# Side-chain chemistry at the surface of a DUF6883 domain

A surface that mixes aromatic rings with charged groups poses two problems at once. A binder gains by covering nonpolar atoms, but it pays for every polar group that it pulls out of water without supplying a new partner. The site studied here, on a bacterial DUF6883 domain-containing protein, was such a mixture, spread across helices, strands and loops.

The binder was an 84-residue helical miniprotein. Each step made one or two replacements in the parent sequence, meaning the best design up to that point. All structures and binding effects described here were computed, not measured.

Target sequence: MELPNAGSAIVTTDKLRAYLLSDAHPVGQYKALFFKNLGYDEADADILRQDLLNIAAEQEISDSQQSAYGTKYIVDGPVRTPSGNEVSIRTVWIVESGTSEPRLVTAYPI

Starting binder sequence: MYTDKENVKILYEKIDEREKAGKKVPGSLKMVALVYEKAVENEELLKAMKEADDVEFILNQFISSGDEVEEFAGKAFLRQIKSV

Predicted structure:
């Protein structure tokens, strides 16, 4: 019940800087408000990346869904944010058809 | 049968009721309410939400969460997204 190949999971710089932490992305800017309220700014992208990767490596899969593009996995886990709070984050990963490495799709609080 | 503007109003009323009762309101619910409100008046944002690969997934998680307010928000916003 662990995320397949969790040790090889990928969180791209574009996902972090251009989506999850971006004030300019038309959709992602609303997630960036959440992460900034938790104390992550764009300079903290490497910290957020590691926090999300730690969830993937340390927690069990909460759910999975198959699609034409591959399998999505939900992995929930706690983080201690830069602001000092502990919050639960839902991370969504995809292993695309024909690949083996999970790639972050999105993350948001629960 | 309510309009999207009416659904946004109802959603904020449900959130406000929870806050006044001292109940937890997850950040994701507040985030979805804000985006839904903005999408009502911004067709470009609504189309961007439809094209994003994570929005329908998140809204379906809301619909299946077992939480009445999340279920309401997810159904209302997903219906709007699918209308374009």

## The binder's central loop and the start of helix 2

The first step was D54→L + Q61→D. Binder D54, in the loop between helices 3 and 4, lay against target Y19 and T106, hydrogen-bonded to both, and formed a salt bridge with target K31. Binder Q61, in helix 4, touched target I74 and hydrogen-bonded to target R90. Relative to the parent sequence, the pair made a far poorer predicted binder. No reliable bound structure emerged. Leucine cannot supply aspartate's polar bonds, a plausible cause, although either replacement could have contributed.

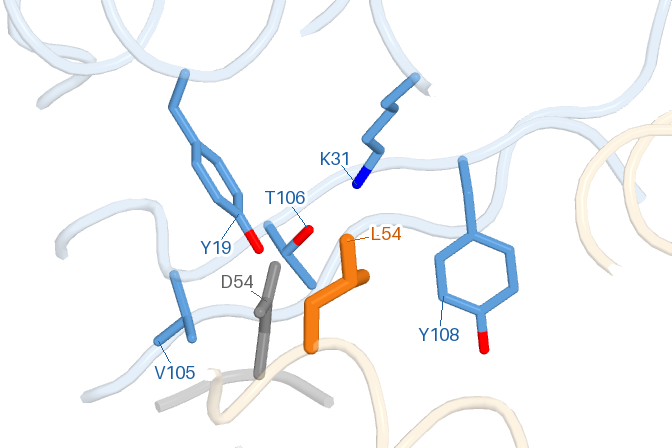
D54→L, with the old side chain in gray, the new one in orange, and target Y19, K31, V105, T106 and Y108 in blue. Dashes in these pictures mark polar contacts in a single prediction; the description keeps to bonds found in a majority of the models.

Next came G27→L + D53→E. Binder G27, in helix 2, only grazed target P109, while loop residue D53 brushed target K72 and V105. According to the model, the pair likely enhanced binding, and it was carried forward. L27 settled against target F34, L38 and P109, E53 formed a salt bridge with target K15, and binder S28 gained contact with target I110. Covering a nonpolar patch and lengthening an acid's reach could both have helped, but their shares were not separated.

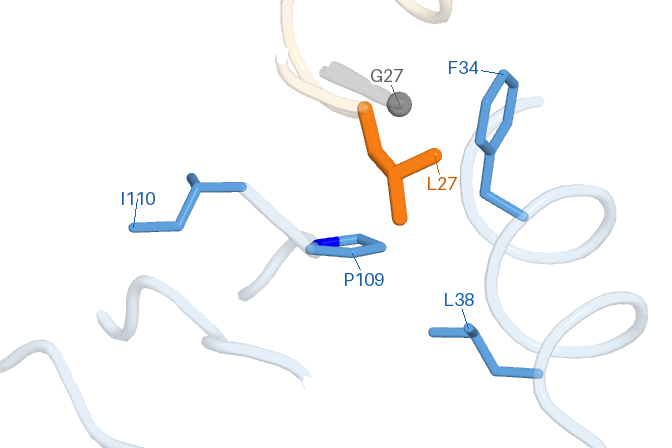
G27→L beside target F34, L38, P109 and I110.

S28→K + E53→I altered that salt-bridging glutamate and a serine that rested on target Y108 and I110, its backbone hydrogen-bonded to the backbone of target P109. Per the model, the pair probably lowered affinity sharply. The binder could not be placed with confidence. Isoleucine cannot pair with the charge of target K15, and lysine may have been too long for the serine's niche.

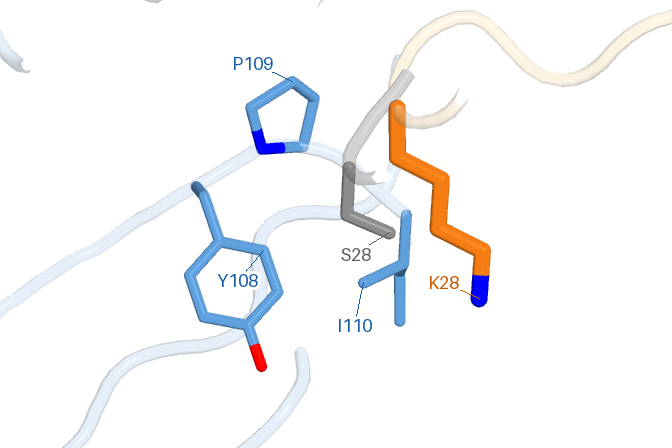
S28→K with target Y108, P109 and I110.

S28→L then changed the serine alone, at its station against target Y108, P109 and I110. The replacement was predicted to weaken binding. Leucine still touched target Y108, but the I110 contact and the backbone hydrogen bond disappeared. Binder K30, M31 and Q61 also lost contacts, although E53 gained a salt bridge to target R103. The larger side chain probably held the two backbones apart.

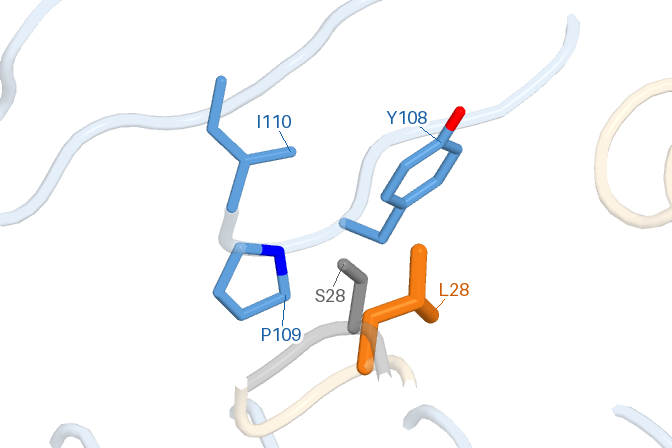
S28→L alongside target Y108, P109 and I110.

D54→E lengthened, by one methylene group, the acid that engaged target Y19, K31 and T106. The model suggested that this hindered recognition of the target. Glutamate made the same hydrogen bonds and salt bridge, so the contacts did not explain the loss. One possibility is that the longer chain reached those partners only in a strained conformation.

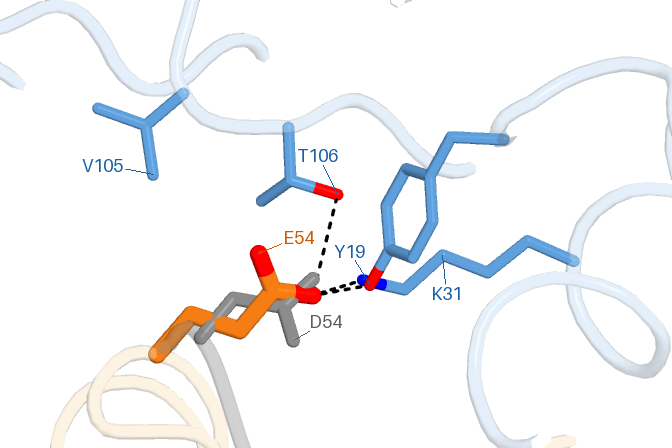
D54→E among target Y19, K31, V105 and T106.

## The target's strands and aromatic side chains

In Q61→E + R79→E, binder Q61 had been resting on target I74, whereas R79, in helix 5, had no lasting contact with the target. The mutant showed enhanced predicted binding and became the parent sequence. E61 still touched I74 but sat near the like charge of target D63, and E79 made no steady contact, so the local picture offered little explanation. Binder E53 did gain a salt bridge to target R103, and a more negative binder may have suited this site's lysines and arginines.

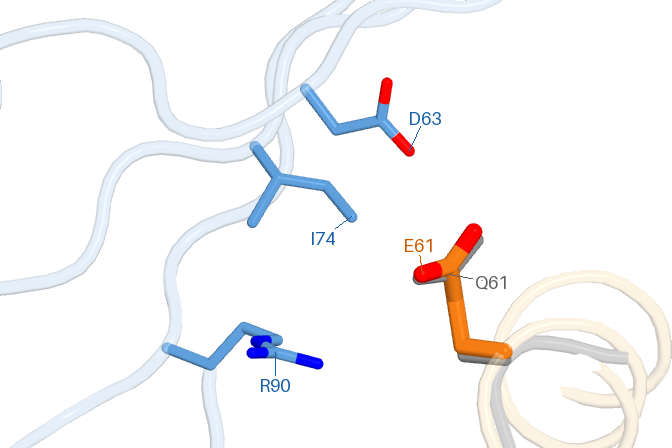
Q61→E near target D63, I74 and R90.

M31→F replaced a helix 2 methionine that lay among target K31, F34 and Y108. Compared with the parent sequence, the variant was a much poorer binder in the model. The ring touched target Y30, K31 and F34 but not Y108, and binder L27 and K30 both lost contact with target F34. A rigid ring probably could not follow the contour that flexible methionine had filled.

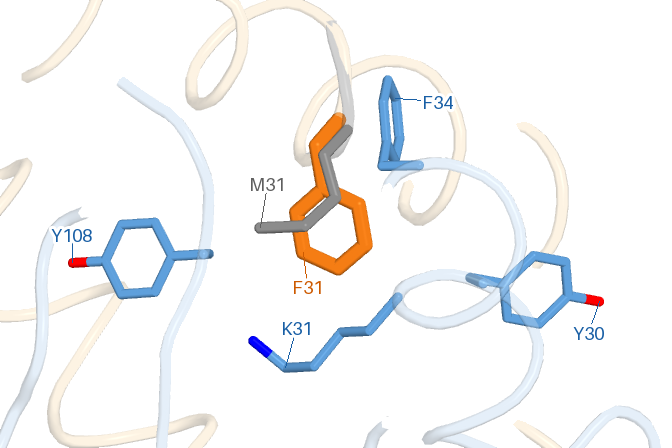
M31→F among target Y30, K31, F34 and Y108.

S28→G + I58→M changed two binder residues that leaned on target Y108, from helices 2 and 4 respectively. The model indicated that the pair likely diminished binding greatly. Glycine kept the backbone hydrogen bond to target P109 but lost the contacts with Y108 and I110, while M58 still reached Y108. Lost packing and glycine's tendency to loosen helices were plausible causes, though a cost from methionine could not be excluded.

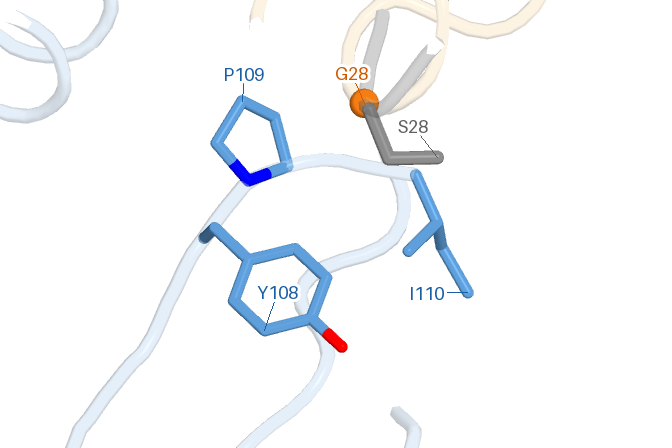
S28→G with target Y108, P109 and I110.

M31→V put a short, branched side chain where methionine had spanned target K31, F34 and Y108. Modelled affinity probably fell steeply. Valine reached only F34, and binder S28 lost both its backbone bond to target P109 and its contact with I110. Together with the phenylalanine result, this suggested that the position needed length and flexibility as well as nonpolar character.

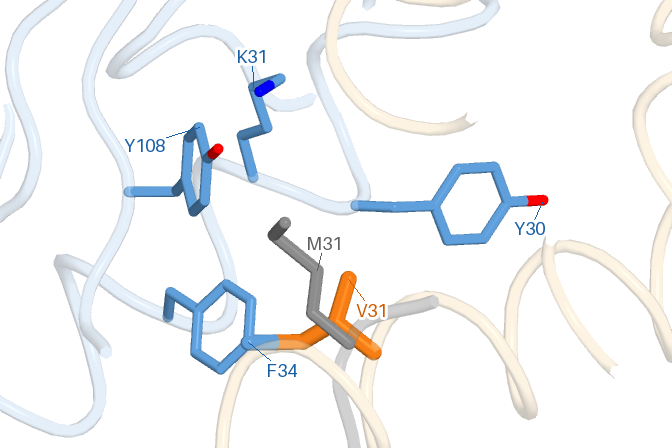
M31→V beside target Y30, K31, F34 and Y108.

L27→M + I58→V exchanged nonpolar residues at two binder positions, the first touching target F34 and P109 and the second target Y108. The pair had essentially no effect on predicted binding, and the parent sequence was retained. M27 touched target L38, V87 and P109, and V58 stayed on Y108. Both positions seemed to tolerate some change of shape, unless a gain at one masked a loss at the other.

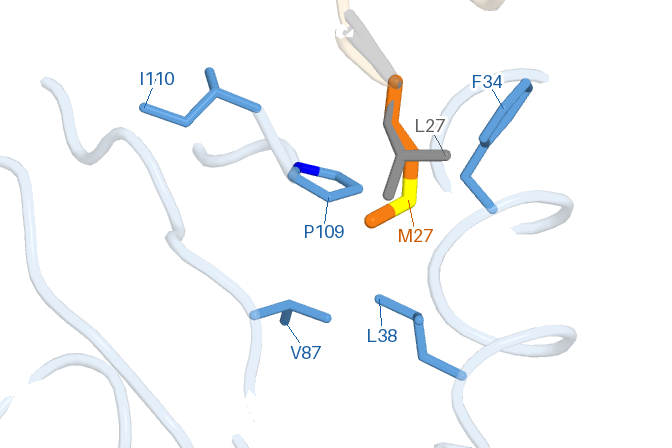
L27→M near target F34, L38, V87, P109 and I110.

L34→N introduced an amide where a helix 2 leucine had rested on target Y30. The model suggested that recognition of the target suffered. Asparagine made only glancing contact with the ring. Although similar to leucine in outline, it is polar, and it probably made a poorer cover for an aromatic surface.

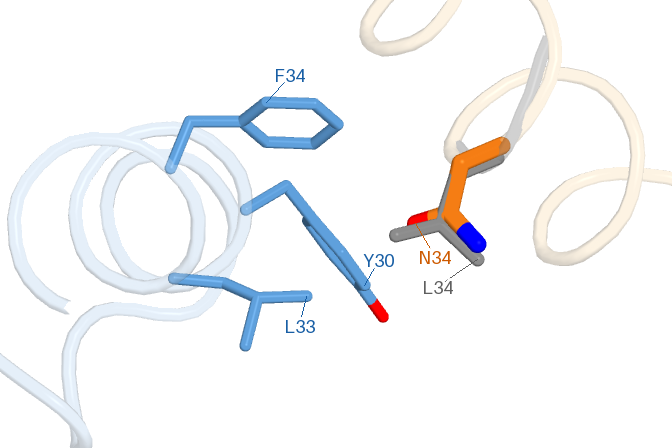
Binder L34→N with target Y30, L33 and F34.

F57→M changed a helix 4 ring that lay across target Q65, K72, I74 and V92, all on strands. The mutant's predicted binding was diminished. Methionine retained only the V92 contact. A broad, flat ring probably covered this surface, including the carbon stems of glutamine and lysine, in a way that a slender chain could not.

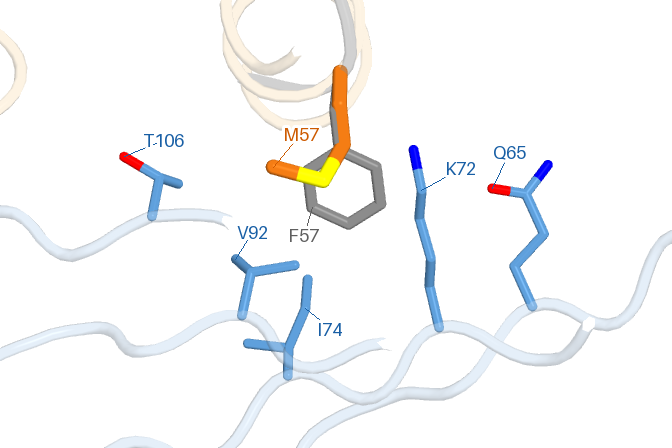
F57→M with target Q65, K72, I74, V92 and T106.

L27→G + S28→Y removed the side chain that touched target F34 and P109 and enlarged its neighbor on target Y108 and I110. Relative to the parent sequence, this made a far poorer predicted binder. G27 hardly reached F34, and Y28 kept the side-chain contacts without the backbone bond to P109. Binder K30 also left target F34, and binder A52 left target V27. An uncovered patch, crowding next to it, or both may have shifted the binder.

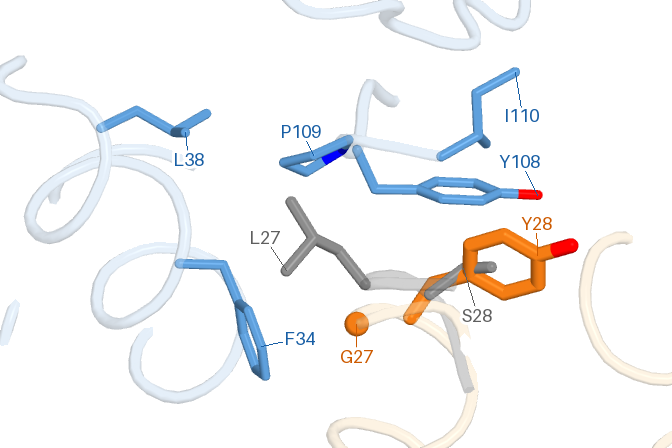
L27→G + S28→Y beside target F34, L38, Y108, P109 and I110.

## Around target Y30 and K31

V35→M lengthened a helix 2 side chain that touched target Y30. From what the model said, it likely enhanced binding, and it joined the parent sequence. M35 still lay on Y30, while in helix 3 binder L45 gained contact with target P26 and binder M49 with target Y30. Binder A48 lost its contact with P26. Methionine may have let the nonpolar cluster settle more closely around the tyrosine, and it also suits a helix better than valine does.

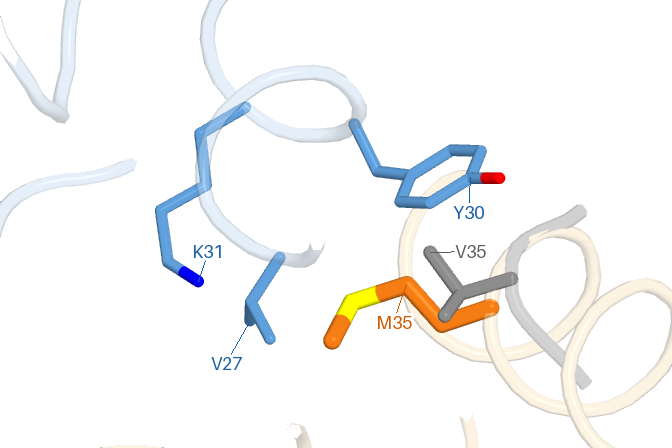
V35→M near target V27, Y30 and K31.

S28→D + D54→I placed an acid at the serine beside target Y108, P109 and I110 and removed the one bonded to target Y19, K31 and T106. Per the model, the pair probably reduced affinity by a wide margin. D28 preserved the serine's contacts, but I54 merely touched target V105 and T106, and binder E53 lost its bridges to target K15 and R103, pairing with K72 instead. The disrupted loop network was a likely cause, although partly burying D28 could also have been costly.

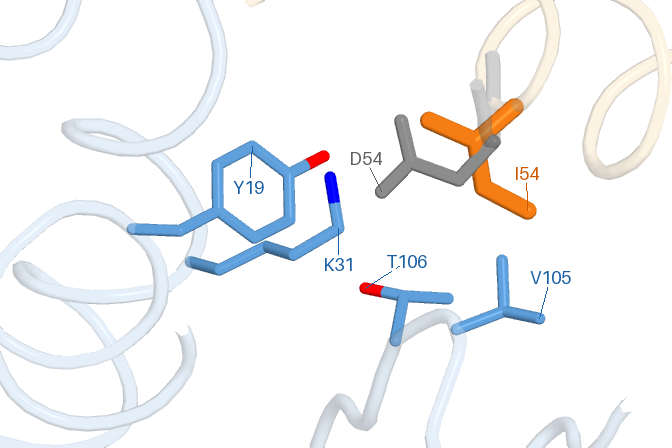
D54→I among target Y19, K31, V105 and T106.

L45→M + D54→F combined another change to that aspartate with one at the helix 3 leucine on target P26 and Y30. The pair was predicted to weaken binding severely. M45 kept only Y30, and F54 lay against target K31 and Y108 without the former polar bonds. Binder E53 again lost its bridges to target K15 and R103. New contacts elsewhere, including a salt bridge from binder E61 to target R90, apparently did not compensate.

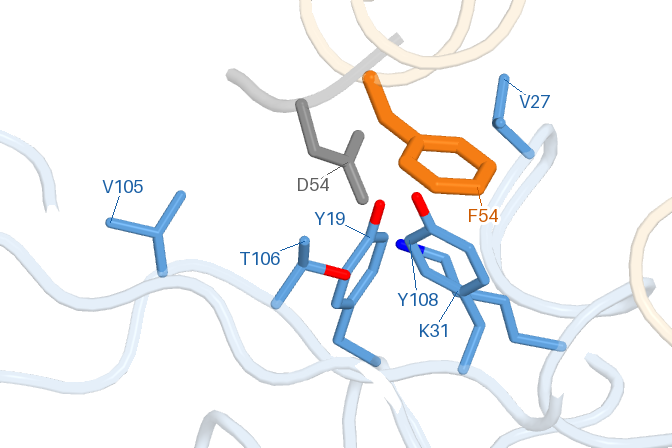
D54→F with target Y19, V27, K31, V105, T106 and Y108.

## The target's C-terminal segment and neighboring surfaces

L27→S + S28→R changed the leucine on target F34 and P109 and the serine on target Y108 and I110. The model suggested that the pair greatly hindered recognition. S27 touched only F34, while R28 kept the side-chain contacts, lost the backbone bond to P109 and came close to target R90. Repulsion between the arginines, added bulk and reduced nonpolar cover could each have played a part.

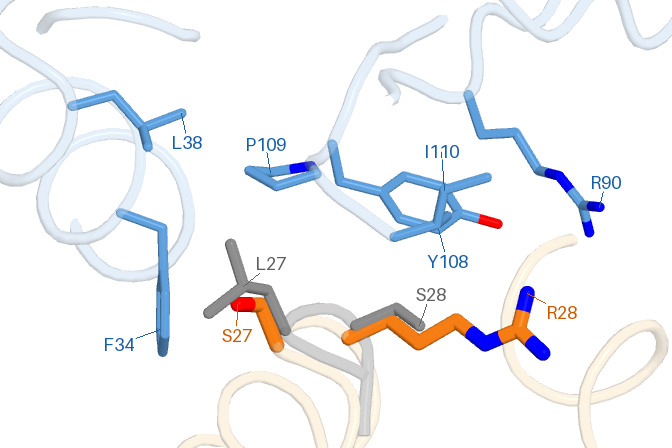
L27→S + S28→R near target F34, L38, R90, Y108, P109 and I110.

M31→I + D54→Y replaced the methionine among target K31, F34 and Y108 and the aspartate bonded to target Y19, K31 and T106. The mutant's computed binding was greatly diminished. I31 touched target L33 and F34, and Y54 hydrogen-bonded to the backbone of target V27 and K31 in place of the aspartate's polar links. Binder S28 lost its hold on target Y108, P109 and I110, although binder L27 and F57 gained contacts. The binder seemed to have shifted into a less favorable position.

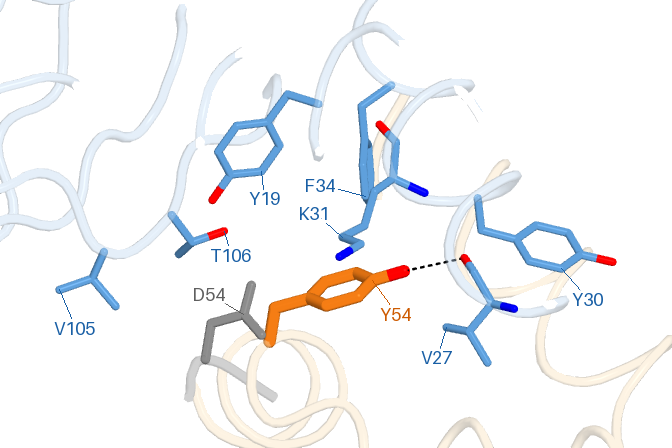
D54→Y among target Y19, V27, Y30, K31, F34, V105 and T106.

L27→V + F57→E shortened the leucine on target F34 and P109 and put an acid in place of the ring on target Q65, K72, I74 and V92. Against the parent sequence, the variant was a far poorer predicted binder. The valine kept the leucine's partners, but E57 only skimmed Q65, K72 and I74, forming no salt bridge with the lysine. Loss of the ring seemed the likelier cause, in line with F57→M, though this step did not isolate it.

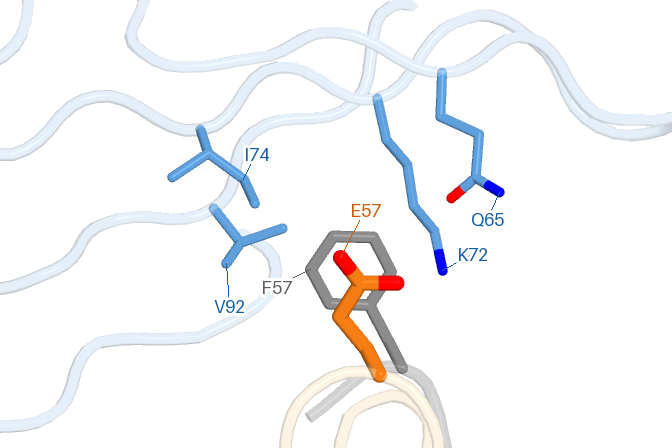
F57→E beside target Q65, K72, I74 and V92.

## The interface as a whole

The best design carried G27→L + V35→M + D53→E + Q61→E + R79→E. Its predicted binding was far better than that of the starting sequence, and its interface was modelled with confidence.

Final binder sequence: MYTDKENVKILYEKIDEREKAGKKVPLSLKMVALMYEKAVENEELLKAMKEAEDVEFILNEFISSGDEVEEFAGKAFLEQIKSV

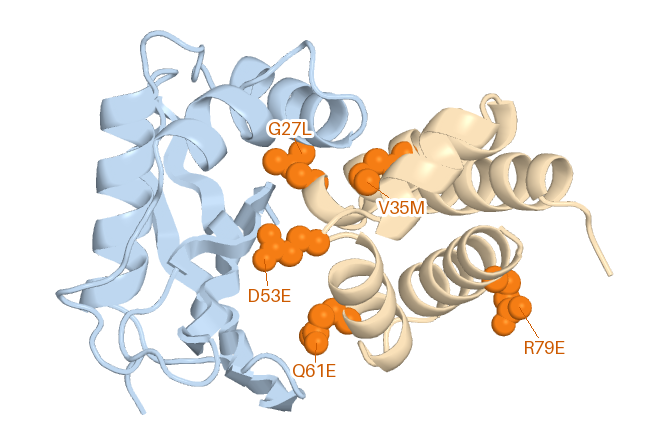
The whole final complex, with the target in pale blue, the binder in pale orange, and side chains that differ from the start as orange spheres.

For this target, the predictions favor a closely fitted acidic loop flanked by nonpolar packing. In the loop, they favor aspartate at binder position 54 to meet target Y19, K31 and T106, where even glutamate fell short. Glutamate at binder position 53 reached target K15 and R103, and extra negative charge at binder positions 61 and 79 was also favored, though the evidence for these came only from paired replacements.

Along binder helix 2, the predictions favor leucine or perhaps methionine at 27, a small serine at 28 that lets the backbone approach target P109, and flexible methionine at 31. Binder L34 and M35 supplied the preferred cover for target Y30, with support from helix 3. On helix 4, the predictions favor phenylalanine at 57 across the target's strands, with isoleucine or perhaps valine at 58 against target Y108. They argue against bulk at binder position 28, a ring or a short branched chain at 31, a polar residue at 34, and giving up either the ring at 57 or the aspartate at 54.